# Shaping a minibinder for UPF0102 protein A2359_01320

Our target is UPF0102 protein A2359_01320, from Candidatus Moranbacteria: MKTGSKEIGTTGETIAANYLLKNGYEILETNFQNDLGYRVGEIDIIAREKETGEIAFIEVKTRKKGSWGSENPELAITRAKYKKLTRIIGRYLRQNNLEDAPHRLDAIAIEMDVDLRKAKLRHLKYIYY

Our starting design is a minibinder of 63 residues: QMRFTLIGMKKRSDKEDKEQKKLVKAYKKAMEKGDDKEADRLFDEIWKFAIENPIIAEYEIEL

Backbone model:
């Protein structure tokens, strides 16, 4: 029926994964973590765009409708977070012998309207390189 | 189960794409030089550019 507020992010990741599968992506990983312990970081979804072969590293953000404006300021990341993400990305590419694969960082913003059983999804491509 | 309806799509022009690549190149150069003030400024410019000139697909979803 409906999910609790503490599980909105998990529901958002399911929506994002379904969107990607229907739009010509192959899901490679979900919730990929850096295993360095004290420098914990996570990539929400790693997917390959079938048409281009490009690997998209995807951050998913989910909010209830009316909680924030139509902008998505929470999609902004600090330079420090970006540096952590590039290290996690590098580790993933090495682990999977994908060092030569073209890749990018995307964001998916999901705005949930639980009362209407609707959502709005924005897929922002190439937010960083 | 879920229905996805495309309601908007935007791509960058060649001019916009070249401008972003120029900003990214400048940022990486500032990082290599250890110029943290310039790197912070350029990082903020890159984000502002991406928001103002997005490559975006927008969907309405029925859950």
């Amino acid at each position: 029926m409906k999910t609790g507020s503490k599980e909105i992010g998990t529901t958002g990741e399911t929506i994002a994964a379904n969107y990607l599968l229907k739009n010509g992506y192959e899901i490679l990983e979900t919730n990929f973590q850096n295993d360095l312990g004290y420098r914990v970081g996570e990539i929400d979804i790693i997917a390959r765009e079938k048409e281009t072969g490009e690997i998209a590293f995807i951050e998913v953000k989910t909010r209830k409708k009316g909680s924030w404006g139509s902008e998505n300021p929470e999609l902004a990341i600090t330079r420090a977070k970006y540096k952590k993400l590039t290290r996690i990305i590098g580790r993933y590419l090495r682990q999977n012998n994908l060092e030569d694969a073209p890749h990018r960082l995307d964001a998916i913003a999901i705005e949930m309207d639980v009362d209407l059983r609707k959502a709005k999804l924005r897929h922002l491509k190439y937010i960083y390189y | 189960q879920m229905r996805f309806t495309l309601i908007g799509m935007k791509k960058r022009s060649d001019k916009e794409d070249k401008e972003q690549k120029k900003l990214v190149k400048a940022y990486k150069k500032a990082m290599e030089k250890g110029d943290d003030k310039e790197a912070d400024r350029l990082f903020d410019e890159i984000w502002k550019f991406a928001i103002e000139n997005p490559i975006i697909a927008e969907y309405e979803i029925e859950l």

Let's walk around the site. The binder's second strand pairs with the target strand running from R117 to K125. On one side, binder M2 and F4 rest against the target helix bearing N18 and K22. On the other, the binder's two helices cover target L75 through Y82 and the tail that ends in Y128 and Y129.

Every structure and binding outcome here comes from computational prediction, and none is measured. Each candidate makes one edit to the best design so far, and only an edit that comes out ahead is carried forward.

## The loops and the first strand

We begin with R to M at position 12, a binder loop residue that grazes target Y126 and Y129. If this edit is tested, it should come out behind the starting design, so we keep R12. The methionine finds no lasting contact, while binder W47 trades target L75 for I77 and binder I56 leaves target L124. The arginine may help seat the binder against the target's tail.

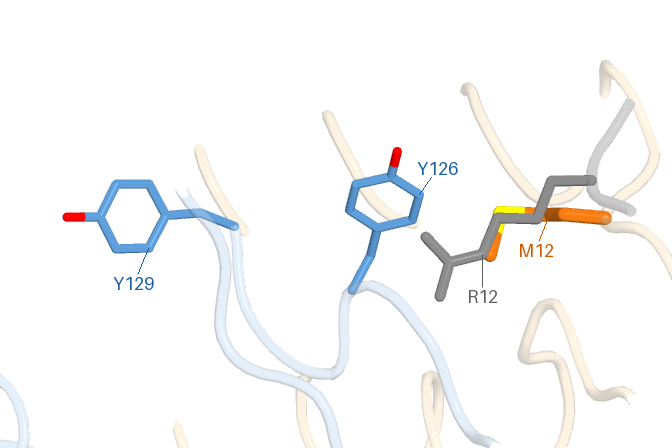
R to M at position 12 is shown near target Y126 and Y129, with the old side chain gray, the new one orange and target residues blue. Throughout, dashed lines are the polar contacts of just the one model drawn; the discussion ignores those that don't recur across predictions.

Next is F to V at position 4, on the first strand, where phenylalanine lies against target N18, Y19 and K22. If valine is introduced, binding is predicted to stay about the same, and F4 stays. Valine only skims target Y19, K22 and N23, which suggests that a large ring is dispensable here.

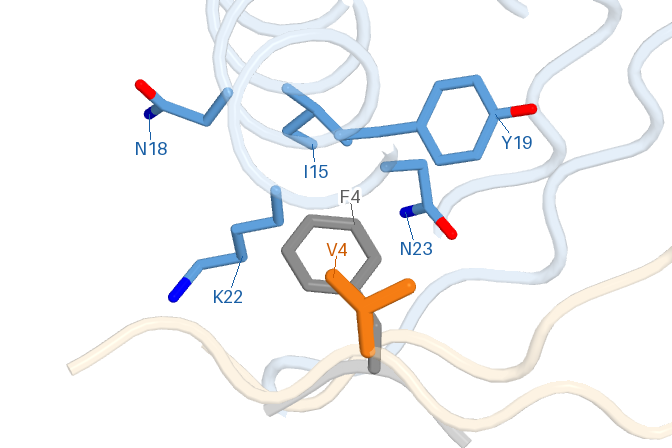
F to V at position 4 is shown with target I15, N18, Y19, K22 and N23.

Now take N to H at position 53, a loop residue with no persistent contact with the target. This variant should bind more tightly than the starting design, and we carry H53 forward. Histidine has no persistent partner on the target either, so the contacts don't explain the gain.

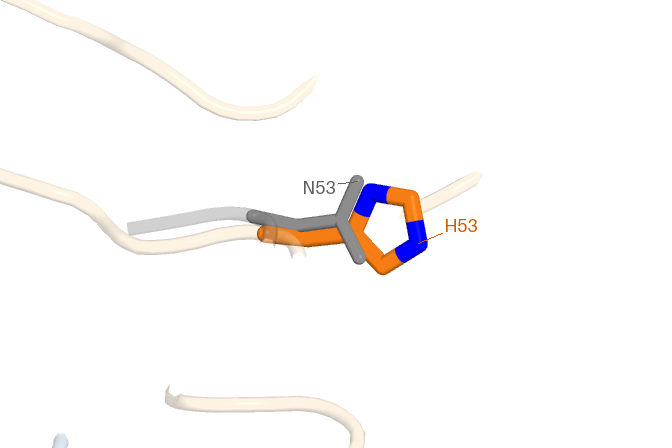
N to H at position 53 has no target residue close enough to be drawn.

## The second helix and the target's tail

On the second helix we have I to L at position 46, where isoleucine leans on target Y128. If tested, it should come out level with the best design so far, so I46 remains. Leucine just brushes target I127 and Y128, and the salt bridge to target R79 passes from binder D40 to D44. Small adjustments like this may absorb the change in shape.

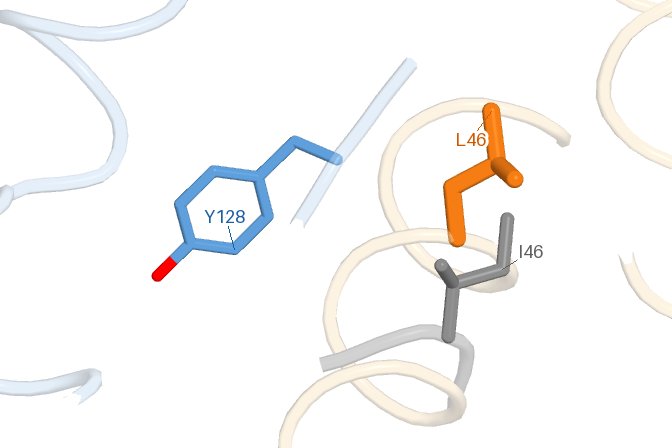
I to L at position 46 is shown beside target Y128.

Next door comes W to F at position 47. The tryptophan spans target L75, A76, I127 and Y128. With phenylalanine introduced, binding is expected to hold about steady, and we keep W47. The smaller ring settles on target I77, while binder Y27 reaches target Y128. Another aromatic side chain can apparently serve here, with some repacking.

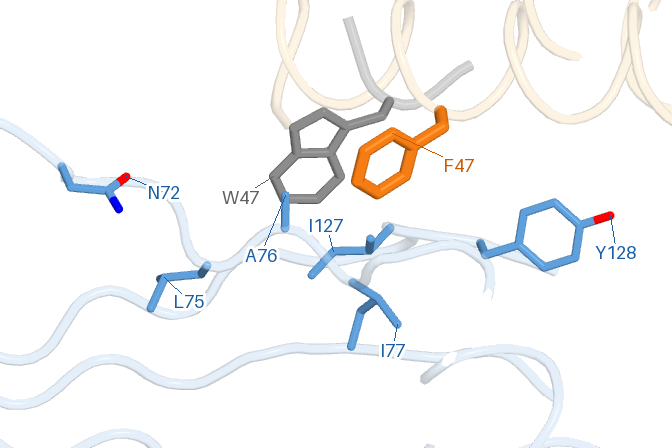
W to F at position 47 is shown among target N72, L75, A76, I77, I127 and Y128.

## The paired strand and its flanks

Consider A to F at position 57, whose backbone hydrogen bonds to that of target H123. The variant should bind about as well as the best design so far, and A57 stays. The backbone bond survives and the ring adds contact with target K125, so the pairing probably matters more here than side-chain size.

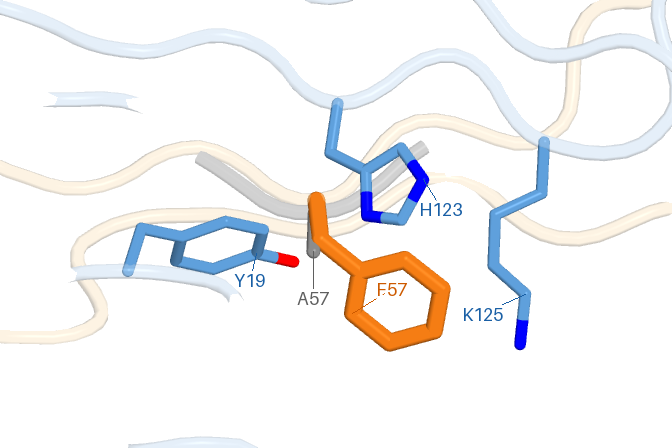
A to F at position 57 is shown with target Y19, H123 and K125.

Along the same strand is I to Q at position 55. Isoleucine touches target K125 and Y126, and pairs backbone to backbone with K125. In a test, this candidate should finish level, leaving I55 in place. Glutamine keeps the K125 interactions but loses Y126, whose backbone now hydrogen bonds to binder R12. Again, the preserved pairing may be what counts.

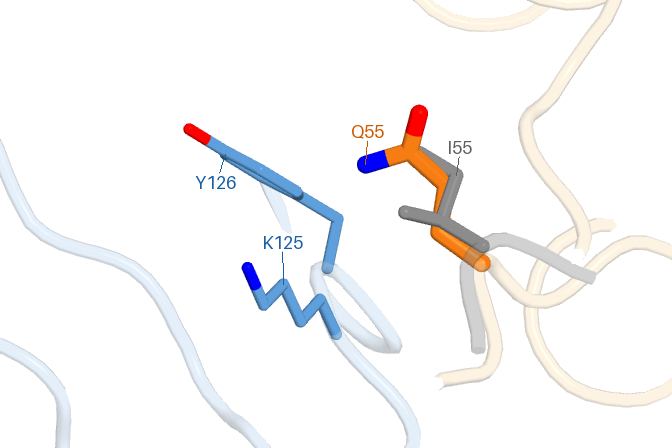
I to Q at position 55 is shown beside target K125 and Y126.

At the binder's amino terminus we have Q to S at position 1, where glutamine has no regular partner on the target. If serine goes in, predicted binding stays about the same, so Q1 is retained. Serine has no partner either, as we might expect of a loose chain end.

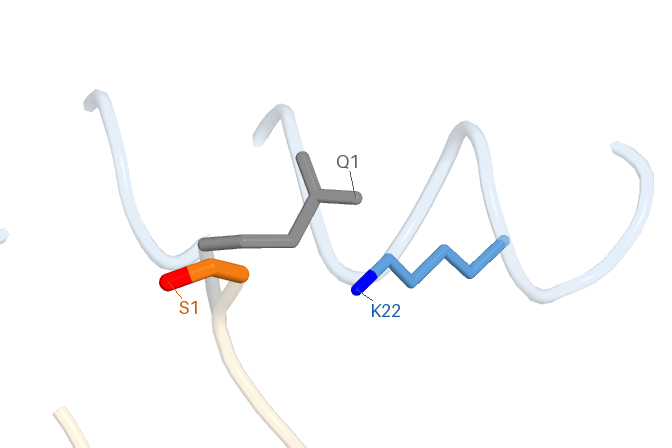
Q to S at position 1 is shown near target K22.

We return to F to V at position 4, now with H53 present and the ring still against target N18, Y19 and K22. The variant should bind as well as the best design so far, and F4 stays. Valine holds on to K22, while binder M2 picks up target Y19 and K22, perhaps covering for the missing ring.

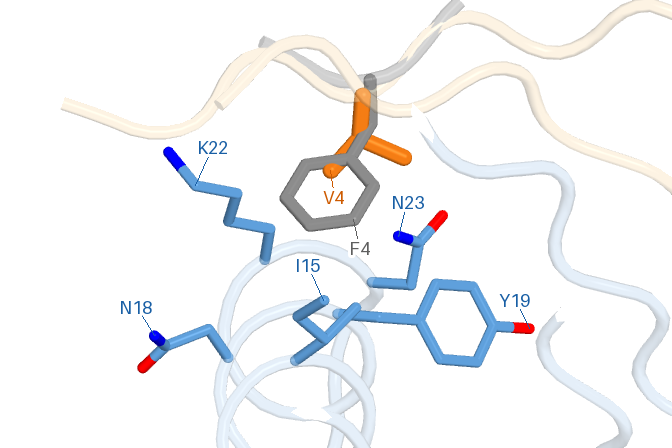
F to V at position 4 is shown among target I15, N18, Y19, K22 and N23.

Near the end of the second helix comes I to L at position 51, where isoleucine has only glancing contact with target E71. If tested, it should come out even, so we keep I51. Leucine rests on target L75, a reasonable hydrophobic match, but that contact brings no evident advantage.

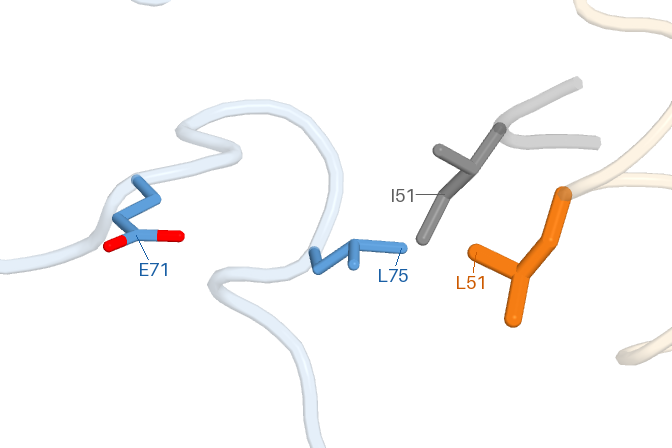
I to L at position 51 is shown with target E71 and L75.

Back on the strand, take I to V at position 55, shortening the side chain that meets target K125 and Y126. With this edit, binding is expected to be much the same, and I55 stays. Valine loses Y126 but retains both its packing and its backbone bond with K125, suggesting that the Y126 contact contributes little.

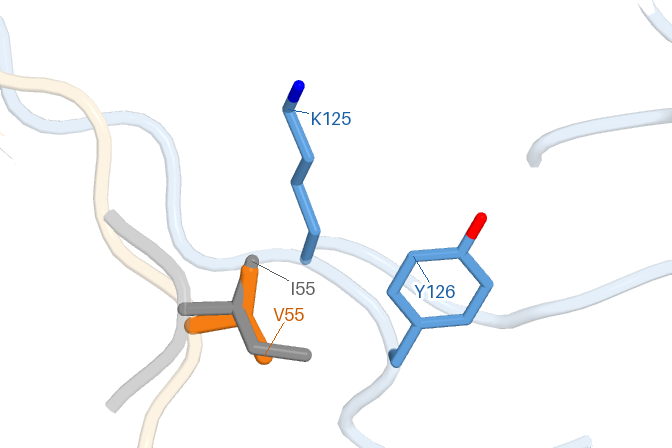
I to V at position 55 is shown beside target K125 and Y126.

## Around target R79 and L124

On the first helix we have M to E at position 31, where methionine lightly brushes target R79. This variant should bind more tightly than the best design so far, and E31 is carried forward with H53. Glutamate forms a salt bridge with R79, and binder Y27 settles against the same arginine. The likely reason is charge complementarity: a neutral side chain facing a positive patch becomes a negative one.

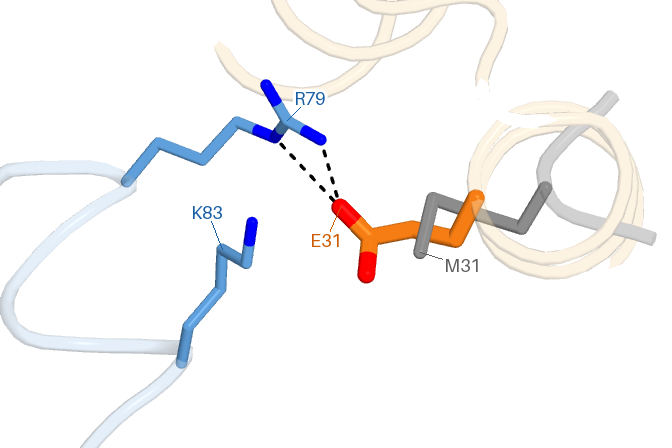
M to E at position 31 is shown with target R79 and K83.

Now A to T at position 50, on the second helix, where alanine only just reaches target I127. If this edit is tested, it should come out ahead, so T50 joins E31 and H53. Threonine sits against target L124. Binder W47 also gains contact with target L124 and I127, and binder V24 with target Y128. A little extra bulk plausibly fills a gap and tightens the surrounding packing.

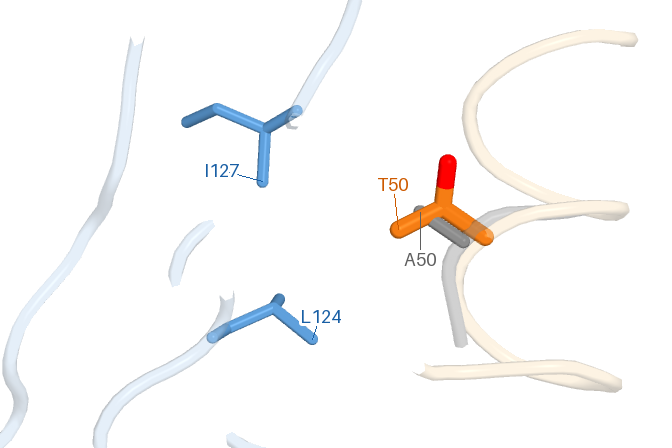
A to T at position 50 is shown with target L124 and I127.

On this updated design we revisit I to V at position 55, where isoleucine still meets target K125 and Y126. If valine is introduced, modelled binding stays about the same, and I55 remains. This time both contacts survive along with the backbone bond, so isoleucine's extra carbon seems unnecessary.

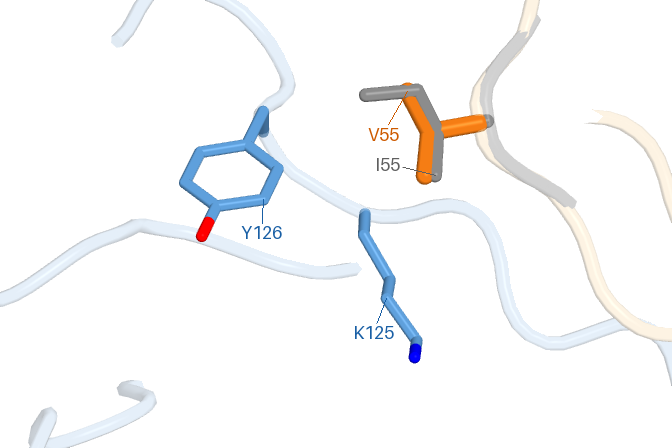
I to V at position 55 is shown next to target K125 and Y126.

Next is W to M at position 47, where tryptophan now touches target L75, A76, L124, I127 and Y128. The variant should bind far less tightly than the best design so far, so we keep W47. Methionine merely grazes target I77, I127 and Y128. Binder V24 also loses target Y129, and binder I56 loses target L124. Since phenylalanine is tolerated, though in an earlier design, the likely need is a broad, rigid ring that a slim, flexible chain cannot replace.

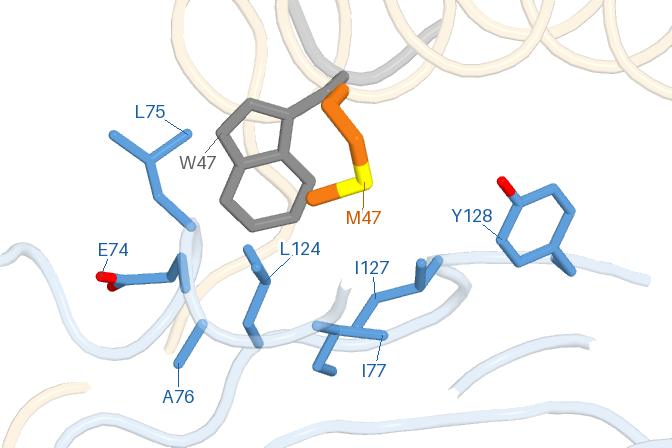
W to M at position 47 is shown among target E74, L75, A76, I77, L124, I127 and Y128.

Consider E to D at position 31. Glutamate has its salt bridge to target R79 and also lies against target K83. If tested, this candidate should come out level, and E31 stays. Aspartate forms salt bridges with both residues, which suggests that negative charge matters more here than exact length.

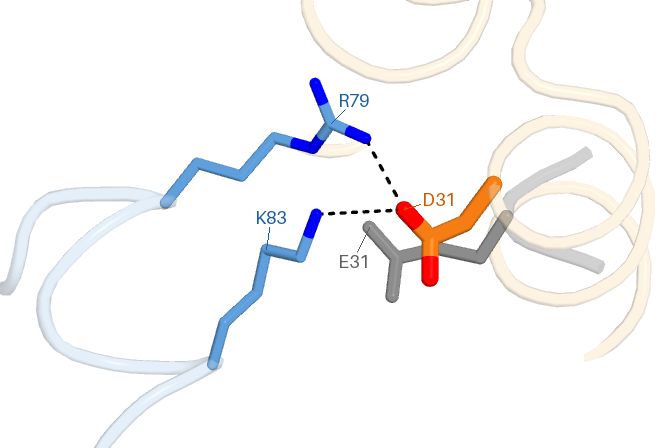
E to D at position 31 is shown beside target R79 and K83.

Now take F to E at position 43, on the second helix, where phenylalanine contacts target I77, T78, R79, Y82 and Y128. If glutamate is introduced, binding is predicted to weaken greatly, so F43 is retained. Glutamate gives up all those contacts and forms a salt bridge with target K83. Binder Q20 and Y27 lose their hydrogen bonds to the target's Y126 backbone and R79, respectively. Even with another new salt bridge, from binder D44 to target R79, charge apparently cannot make up for the ring's packing.

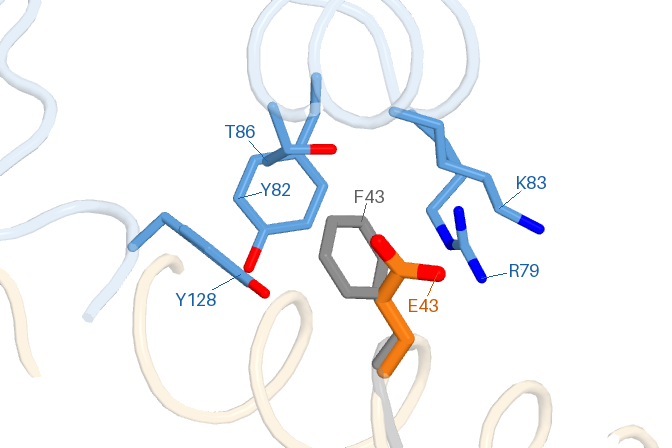
F to E at position 43 is shown with target R79, Y82, K83, T86 and Y128, with the old binder laid onto the new pose.

## The whole interface

The best design overall combines M to E at position 31, A to T at position 50 and N to H at position 53, and is predicted to be far better than the start. Here is its sequence: QMRFTLIGMKKRSDKEDKEQKKLVKAYKKAEEKGDDKEADRLFDEIWKFTIEHPIIAEYEIEL

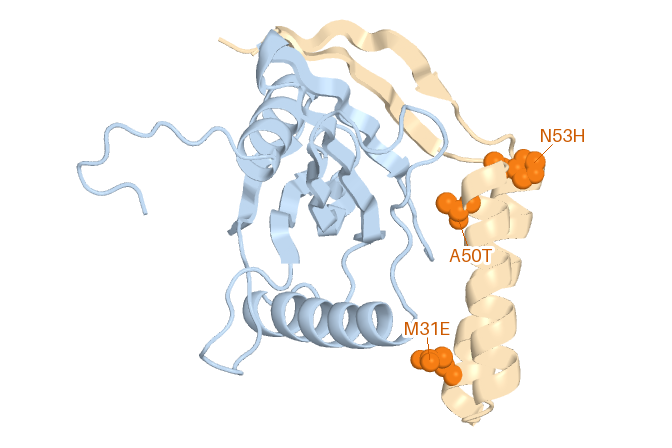
The whole final complex has the target in pale blue and the binder in pale orange, with side chains that differ from the start as orange spheres.

So what does this target want? The predictions favor aromatic side chains at binder positions 43 and 47, covering the target's loop around I77 and its tail at Y128. Phenylalanine suits 43, and tryptophan suits 47, where phenylalanine may also serve. Beside them, threonine at 50 is preferred to alanine, probably because it reaches target L124.

They also favor glutamate or aspartate at binder position 31, joining binder D36 and D40 around target R79. Arginine at 12 is worth keeping, and histidine at 53 is favored for reasons that remain unclear.

The best design pairs binder positions 55, 57, 59, 61 and 63 with the target's backbone. Side chains have some freedom at 55 and 57, and the edits at 1, 4, 46 and 51 make little predicted difference.

What the predictions discourage is methionine at 12 and, much more strongly, methionine at 47 or glutamate at 43. They favor a binder that keeps its strand paired and its rings against the target, with negative charge placed alongside those rings.